# Antibody variants at the surface of a BrnT family toxin

The target is a BrnT family toxin: MKIIWDEPKRLANLHKHGFDFANVVDFRWETAIIDASHSRRMKAIGYYADGTAVVIFATLGTEAMSIISFRPASSKERKALHGH

The starting binder is an antibody Fv: VH: QVQLVESGGGVVRPGRSLRLSCAASGFTVGDYNMNWVRQAPGKGLEWVAYIAVIETYRYYRDSVKGRFTISRDDSKNTLYLQMNSLRTEDTAVYYCAREQPVLLPNHGIYYYFDVWGLGTTVTVSS VL: DIVMTQSPLSLSVTPGEPASISCRSSQSLVDDVGDTFLDWYLQKPGHSPQLLIYLGSERASGVPDRFSGSGSGTEYTLKISRVEAEDVGVYYCMQVLDLSWTFGQGTKLEIK

In silico complex, binder last:
């Protein structure tokens, strides 16, 4: 599955959160909790670097995954992951 | 031609079950997010259920959770709605609808209902 | 659930005149990246719904440019610059920000 994004959103996310969509390959997808988010998008809560992060994404059929947001996890989201 | 055709509607008493089918042609049902939307007689539209391309992700309006199950059979190219413990307020025309993904500048991927079926009527009455 | 309230619930328009339909949401439909999750549908008599506007203001393919959507936050408007006979039907706004997704009550448009 290919990873894609909208470049203006990547730059805005990097400015706002300090996380680059290009580094989402280092997000620990295999142990992430994945469920629905707002707006028909999916939310993955998982480990990234030395902490926890959230990736908001949408799928384009079975071919691609579009990254919408990449940010540090909230305390509530961290608790959900650790209690998993 | 891209087409959705619903079937399986009917008249049943409260507490009974029905299974709605939505046969897709012109596209592969497993490649799209799929929905059920209903419309009670003389009333507006009401979203019912949604199944993502990743079929383990299924979502329901609160009033049908635990009673309705959305599913699909990729070998038959068909979407289903299993409706259990039917109530009079479930009386409606039921539409299936395909979500079209669109990649847009400045927005990324967005979804909207681009193809609807003709509907199948479910009447729940005592 | 996000409550969607349409106004008016019906209107009668002379052909060639403008029409305006408003939709108010009980909370903002703009997400944390600035996208607006409000769509407009038309249901013509005897037909299933068809998409007119998505993302608050984007026209769907094949929709005439006399249709336009605007608004942000909790207030949205669908405008028809010149109403034609084929525009008869019920117009629905729909929020797709938060589950359960919800529609407005509908606005019936008729020709005088």
């Amino acid at each position: 599955m290919k990873i894609i994004w909208d470049e203006p959103k990547r730059l805005a996310n990097l400015h706002k959160h300090g996380f680059d969509f290009a580094n989402v390959v280092d997000f620990r997808w295999e142990t992430a909790i994945i469920d629905a988010s707002h707006s028909r998008r999916m939310k993955a809560i998982g480990y990234y670097a030395d902490g926890t992060a959230v990736v908001i994404f949408a799928t384009l059929g079975t071919e691609a995954m579009s990254i919408i947001s990449f940010r540090p996890a909230s305390s509530k989201e961290r608790k959900a992951l650790h209690g998993h | 031609q891209v087409q959705l055709v619903e079937s399986g509607g009917g008249v049943v008493r409260p507490g009974r079950s029905l299974r709605l089918s939505c046969a897709a042609s012109g596209f592969t049902v497993g490649d799209y997010n799929m929905n059920w939307v209903r419309q009670a007689p003389g009333k507006g539209l009401e979203w019912v259920a949604y199944i993502a391309v990743i079929e383990t992700y299924r979502y329901y309006r609160d009033s049908v959770k635990g009673r309705f199950t959305i599913s699909r059979d990729d070998s038959k190219n068909t979407l289903y709605l299993q409706m259990n413990s039917l109530r009079t307020e479930d009386t409606a025309v039921y539409y299936c609808a395909r979500e079209q993904p669109v990649l847009l500048p400045n927005h990324g991927i967005y979804y909207y209902f681009d193809v609807w079926g003709l509907g199948t009527t479910v009447t729940v009455s005592s | 659930d996000i409550v969607m309230t349409q106004s008016p619930l019906s209107l009668s328009v002379t052909p060639g005149e403008p029409a305006s339909i408003s939709c108010r949401s009980s909370q903002s439909l703009v997400d944390d990246v600035g996208d607006t999750f409000l769509d407009w549908y038309l249901q013509k008599p005897g037909h299933s719904p068809q998409l007119l506007i998505y993302l608050g203001s984007e026209r769907a393919s094949g929709v005439p440019d006399r249709f336009s959507g605007s608004g942000s936050g909790t207030e949205y408007t669908l405008k028809i610059s010149r109403v034609e006979a084929e525009d008869v039907g019920v117009y629905y706004c729909m929020q797709v920000l938060d589950l359960s997704w919800t529609f407005g009550q509908g606005t019936k448009l008729e020709i005088k």

Residues are numbered sequentially along each chain. All structures and changes in binding described here come from computation, not experiment.

The Fv sits across several target strands and the loop containing target S39 and R40. Target R40 forms a salt bridge with heavy E99 and is flanked by heavy Y111, light V96 and light W101, while target R41 pairs with light D31 and D35. Heavy P101 and I109, in CDR-H3, rest against target L60, and CDR-H2 covers target I34, A36 and M42. This design is the first baseline.

## Round 1: heavy V53S and Y57S

Both edits put serine in CDR-H2, where V53 grazes target T59, G61 and T62, and Y57 lies against target I34 and M42. Predicted binding is essentially unchanged, and the baseline stays. Neither serine holds a steady contact, and a few contacts elsewhere lapse, so the original pair apparently contributes little here.

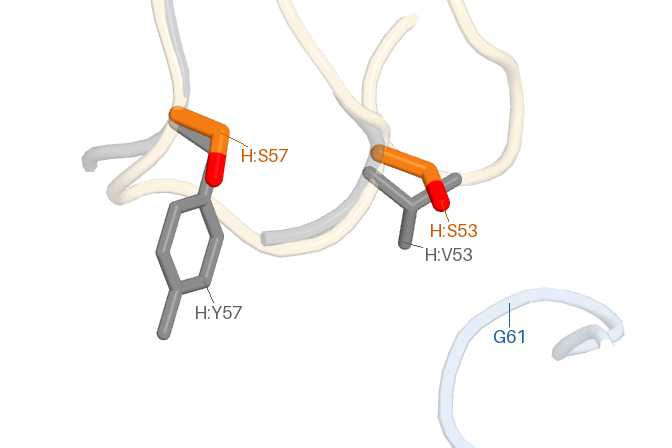
Heavy Y57S and V53S near target G61, with the old binder laid onto the new pose, old side chains gray, new ones orange and target residues blue. The close-ups each come from a single predicted structure, whose polar contacts are dashed; the description keeps to bonds found in a majority of the models.

## Round 2: light W101F

This edit shrinks the CDR-L3 ring that flanks target R40. The variant ranks level with the baseline and is set aside. Phenylalanine still meets the arginine, suggesting that the full indole is unnecessary.

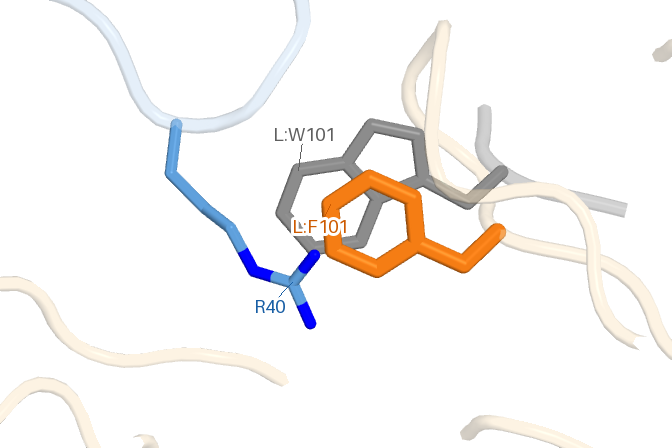
Light W101F beside target R40.

## Round 3: heavy P101V

Valine replaces the CDR-H3 proline resting on target L60. The ranking hardly moves, so proline stays. Valine makes the same contact, with gains and losses elsewhere, and either small nonpolar residue seems adequate.

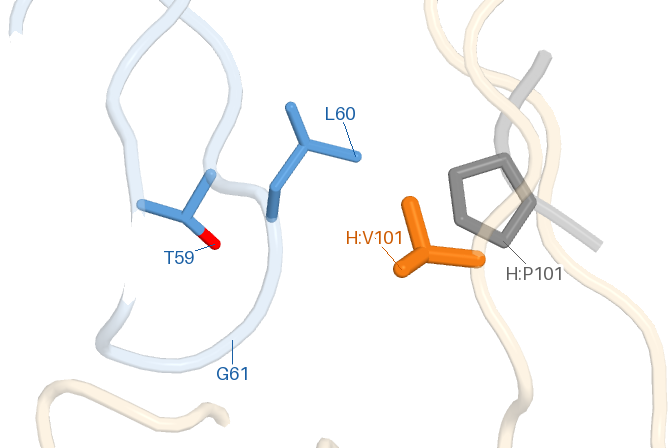
Heavy P101V with target T59, L60 and G61.

## Round 4: heavy E99Q and I109D

Heavy E99 pairs with target R40, while heavy I109 touches target A58, L60 and S66 and hydrogen-bonds through its backbone to target R41. The edited design scores below the baseline and is dropped. It has no reliable modelled pose. Losing the salt bridge or pressing a carboxylate against a largely nonpolar patch could each be responsible.

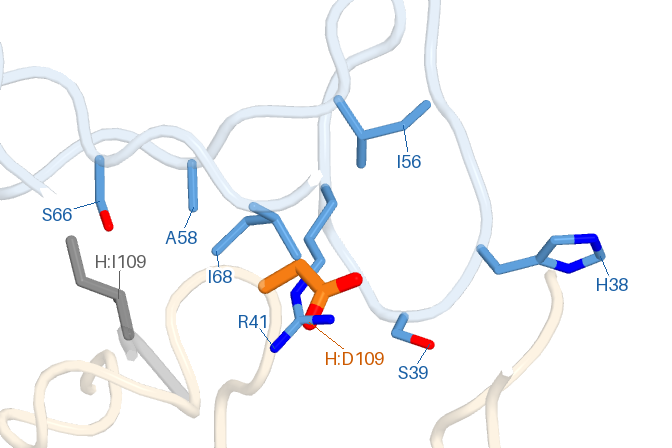
Heavy I109D laid onto the earlier design's pose, near target R41, A58, S66 and I68.

## Round 5: heavy E99Y and light D31S

These edits remove the acids paired with target R40 and R41, respectively. Predicted binding is reduced, and neither is kept. The Fv's placement becomes uncertain, plausibly because both arginines lose a countercharge.

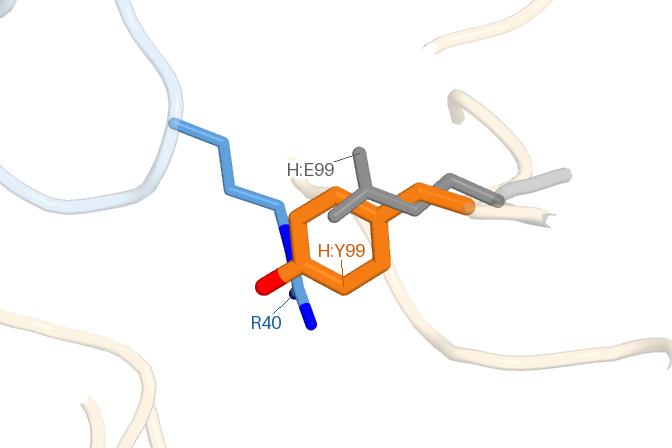
Heavy E99Y laid onto the earlier design's pose, beside target R40.

## Round 6: heavy E99R and Y111Q

Both original residues hold target R40, and heavy Y111 also contacts target A58 and the backbone of target T59. The pair ranks worse and is discarded. No dependable pose emerges. Repulsion between arginines is a likely cause, though the missing ring may matter too.

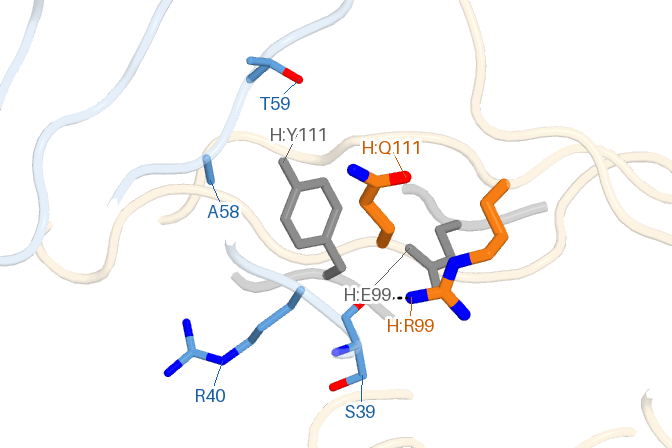
Heavy Y111Q and E99R with target S39, R40, A58 and T59.

## Round 7: heavy E99Q and P101L

Here the partner of target R40 becomes an amide, and the proline on target L60 becomes leucine. The variant scores below the baseline, which stands. Its pose is unresolved. Glutamine keeps glutamate's shape without its charge, which points to the salt bridge, but leucine's effect cannot be separated out.

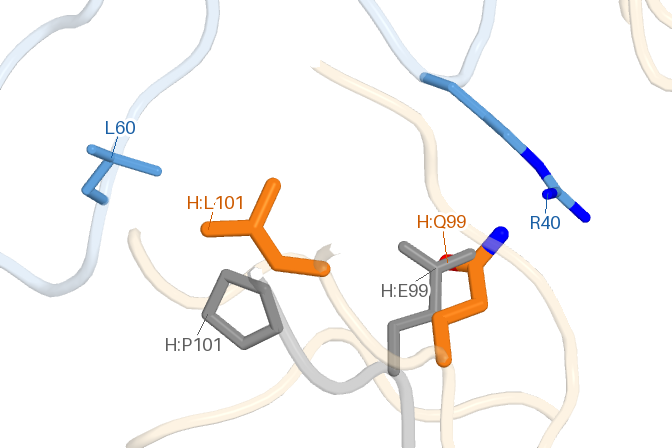
Heavy P101L and E99Q beside target L60 and R40.

## Round 8: heavy E99W and I109D

Tryptophan replaces the acid at target R40, and aspartate replaces the isoleucine over target A58, L60 and S66. Predicted binding falls, so both edits are dropped. With no trustworthy pose, lost charge pairing, crowding and a buried acid all remain possible reasons.

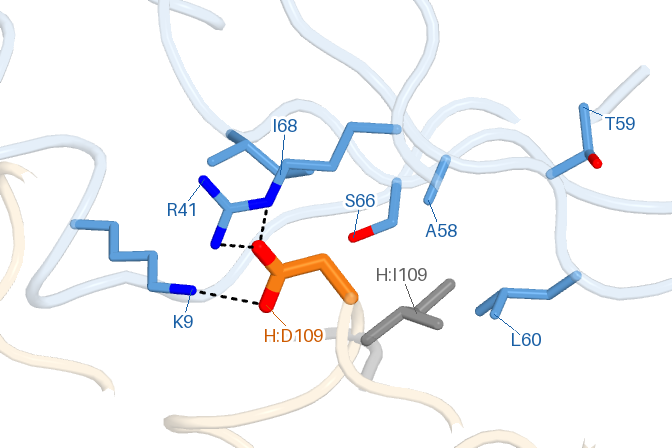
Heavy I109D among target R41, A58, L60 and S66.

## Round 9: heavy I109W and light L97Q

Heavy I109 covers that same strand patch, and light L97 uses its backbone to hydrogen-bond with target H38 and S39. This combination ranks worse and is not kept. The complex cannot be modelled with confidence. Tryptophan may be too bulky for the patch, although the light-chain edit could also disturb CDR-L3.

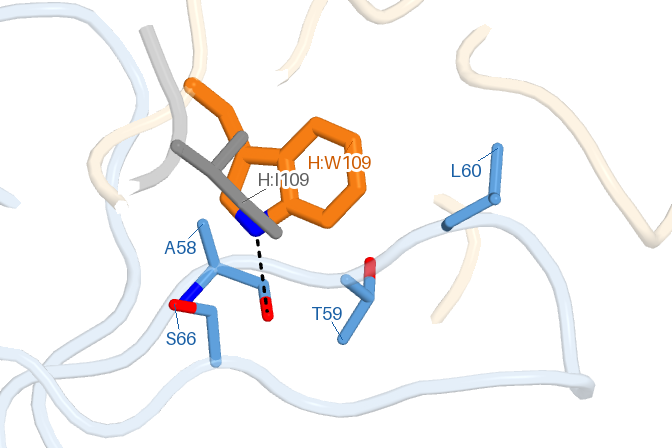
Heavy I109W with target A58, T59, L60 and S66.

## Round 10: heavy D31L

This CDR-H1 aspartate only brushes target G61 and T62. With leucine, predicted binding is about the same, and the baseline holds. Leucine settles against both residues, but the added packing at this loop seems to be worth little.

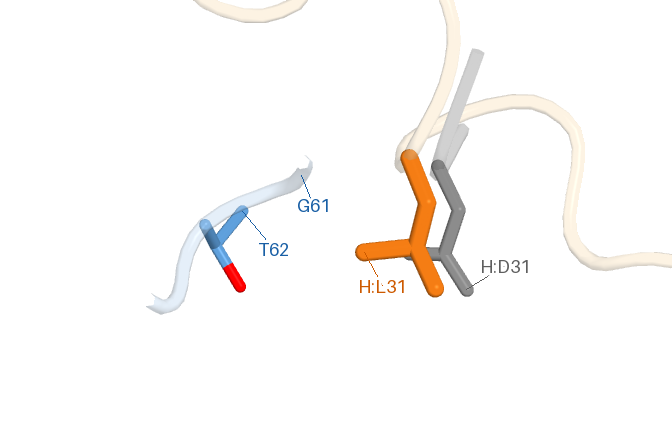
Heavy D31L beside target G61 and T62.

## Round 11: heavy E99Y and light F37Y

Tyrosines replace the acid paired with target R40 and the CDR-L1 ring lying on target S39 and R41. The result scores below the baseline and is discarded. Its pose is too uncertain to read, leaving both the missing charge and the added light-chain hydroxyl as possible causes.

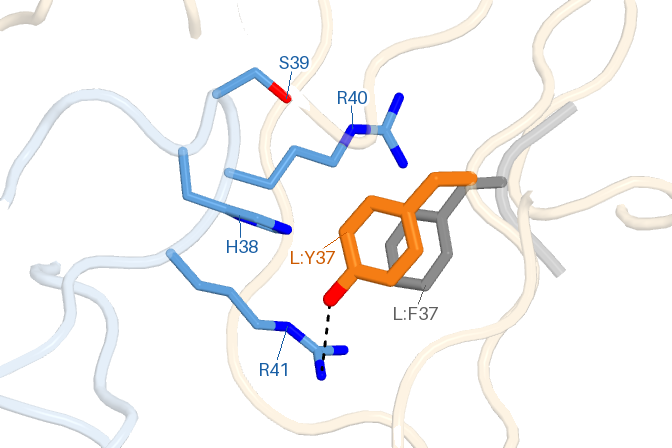
Light F37Y with target H38, S39, R40 and R41.

## Round 12: heavy E99Y

Now the salt-bridge partner of target R40 changes alone. Predicted binding is reduced, and glutamate stays. Again there is no reliable pose, so this edit could by itself account for rounds 5 and 11. Every replacement tried here removes the negative charge, which is the simplest shared explanation.

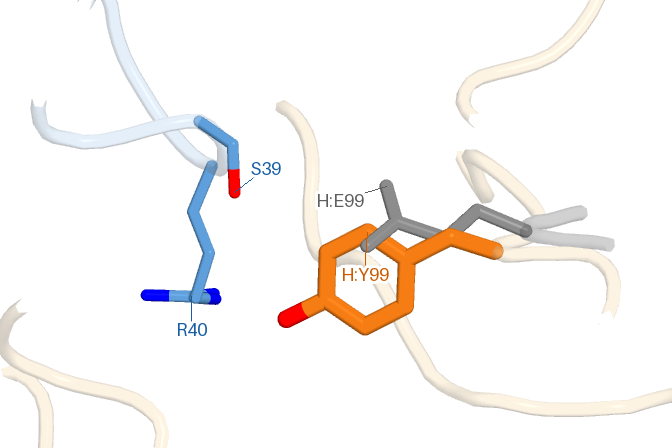
Heavy E99Y beside target S39 and R40.

## Round 13: light V33E

This CDR-L1 valine makes only glancing contact with target K9, R41 and I68. The glutamate variant ranks far better and becomes the baseline.

Light E33 itself merely skims target K9, K16 and S69. Elsewhere, target R40 gains hydrogen bonds from heavy N35 and the backbone of light L99, while light D31 and D35 lose their salt bridges to target R41 and light D98 loses its hydrogen bond to target H38. An acid near lysines may offer longer-range attraction, but the direct contacts do not explain so large a gain.

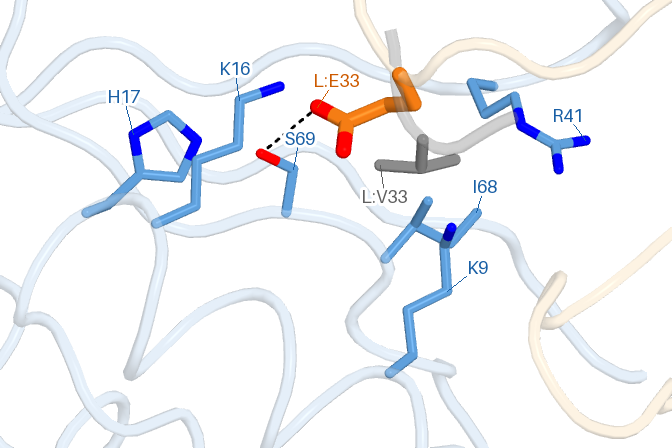
Light V33E with target K9, K16, R41, I68 and S69.

## Round 14: heavy N106L

In the new baseline, heavy N106 touches target P8 and makes a backbone hydrogen bond to target D6. Leucine leaves predicted binding about where it was and is not adopted. Both contacts survive, presumably because neither needs the side-chain amide.

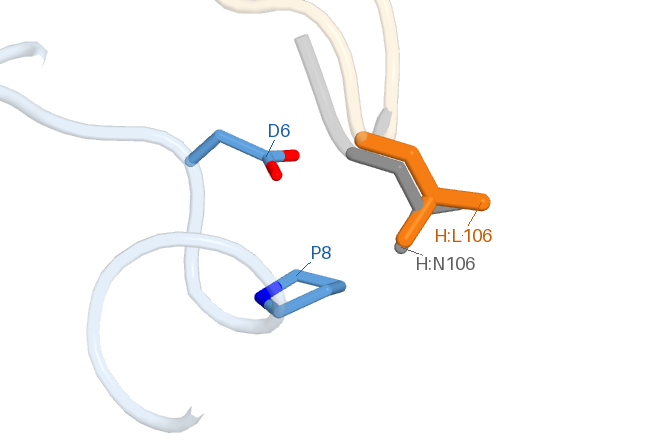
Heavy N106L beside target D6 and P8.

## Round 15: light F37H

Light F37 now lies against target H38, S39 and R41. Histidine ranks about the same, so phenylalanine remains. The new ring touches and hydrogen-bonds to target S39 but leaves the other two residues, perhaps an even trade of packing for polar contact.

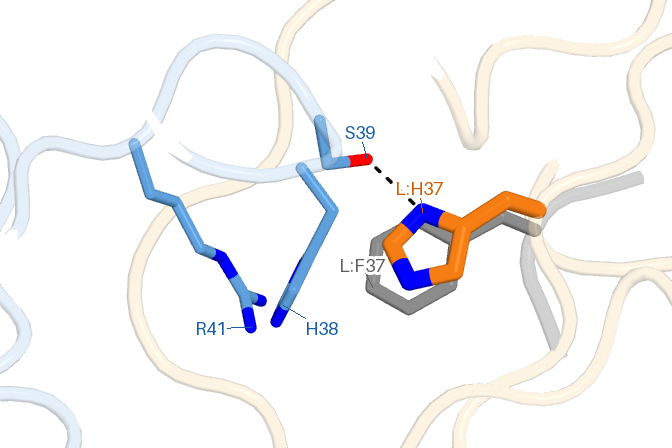
Light F37H with target H38, S39 and R41.

## Round 16: heavy G108Y

This edit adds a ring to a CDR-H3 glycine that scarcely reaches target D6 and K9. Predicted binding is improved, and the edit joins light V33E in the baseline.

Tyrosine lies against target R41 and I68, probably filling space that glycine left open. The interface also shifts: heavy I54 meets target M42 and F57, heavy Y57 trades target M42 for A36, and heavy N106 and I109 lose backbone hydrogen bonds. The added packing appears to outweigh those losses.

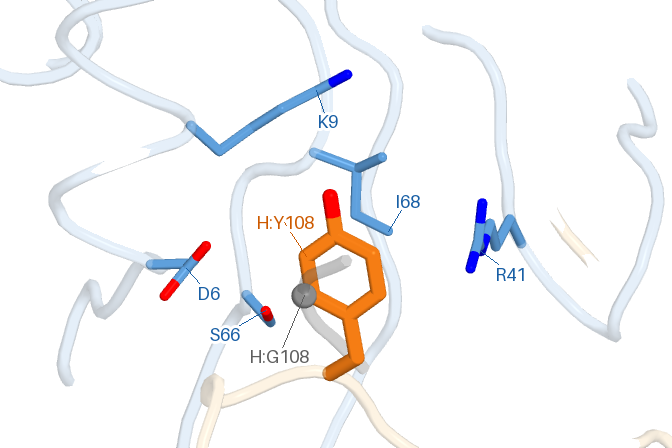
Heavy G108Y among target D6, K9, R41, S66 and I68.

## Round 17: heavy Y57V and light W101L

Two aromatics become aliphatic: heavy Y57, now on target D35 and A36, and light W101, beside target R40. The variant scores far above the baseline, and both edits are carried forward.

Heavy V57 contacts target I34 and M42 as well as D35 and A36, and heavy Y50 gains contact with target A36. Light L101 still flanks the arginine. Compact valine may fit this largely nonpolar surface better than tyrosine while supplying packing that serine lacks, but neither edit is tested alone, so the credit belongs to the pair.

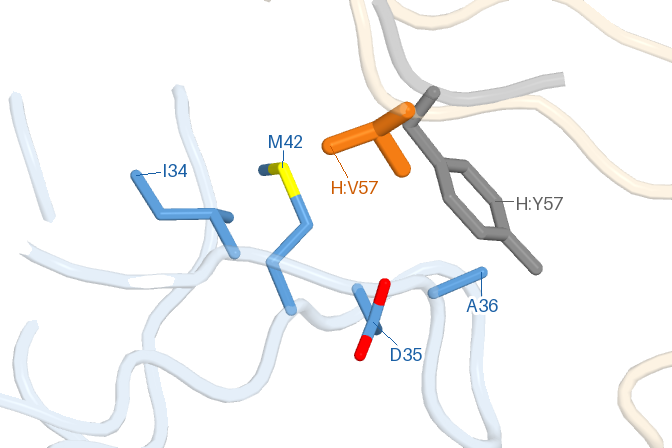
Heavy Y57V with target I34, D35, A36 and M42.

## Round 18: heavy N35Y and I109L

Heavy N35 hydrogen-bonds to target R40, and heavy I109 covers target A58, T59, L60 and S66. The edited pair ranks worse, leaving the baseline in place. Tyrosine keeps a hydrogen bond to the arginine, but leucine misses target S66. Heavy Y50, Y59 and L103 also lose their packing on target R40, A36 and L60, respectively. Crowding near the arginine or altered branching over the strands could be the cause.

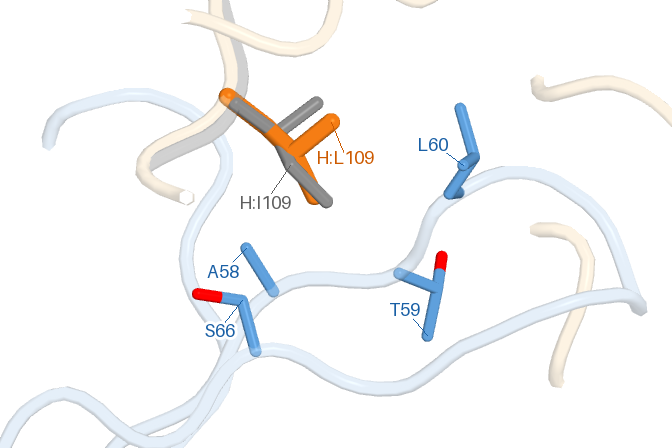
Heavy I109L with target A58, T59, L60 and S66.

## The final design and what the target favors

The best design is that of round 17, carrying heavy Y57V and G108Y with light V33E and W101L. It ranks far better than the start, and its interface is modelled with confidence.

Its sequence is: VH: QVQLVESGGGVVRPGRSLRLSCAASGFTVGDYNMNWVRQAPGKGLEWVAYIAVIETVRYYRDSVKGRFTISRDDSKNTLYLQMNSLRTEDTAVYYCAREQPVLLPNHYIYYYFDVWGLGTTVTVSS VL: DIVMTQSPLSLSVTPGEPASISCRSSQSLVDDEGDTFLDWYLQKPGHSPQLLIYLGSERASGVPDRFSGSGSGTEYTLKISRVEAEDVGVYYCMQVLDLSLTFGQGTKLEIK

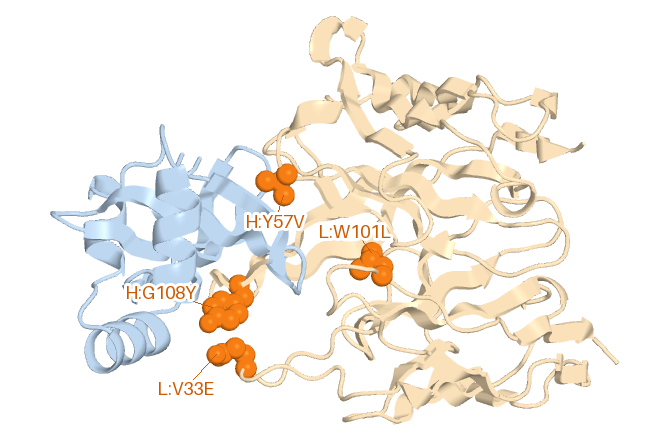
The final complex, with the target pale blue, the binder pale orange and side chains that differ from the start as orange spheres.

The predictions favor an interface built around target R40, with glutamate at heavy 99 supplying the countercharge, heavy N35 a hydrogen bond, and heavy Y50, heavy Y111 and light L101 the surrounding packing. Light 101 need not be aromatic.

Over the target strands, they favor well-fitted nonpolar side chains: isoleucine at heavy 109, proline or valine at heavy 101, and valine at heavy 57 when paired with leucine at light 101. Tyrosine is preferred to glycine at heavy 108, where it reaches target I68. Glutamate is strongly preferred to valine at light 33, although it ends up near the like-charged target D6 and its role remains uncertain.

The edits tried at heavy 31 and 106, and histidine at light 37, make little predicted difference. The clearest thing to avoid is removing the acid at heavy 99. Aspartate, tryptophan or leucine at heavy 109 and tyrosine at heavy 35 also look unfavorable, though that evidence comes only from paired edits.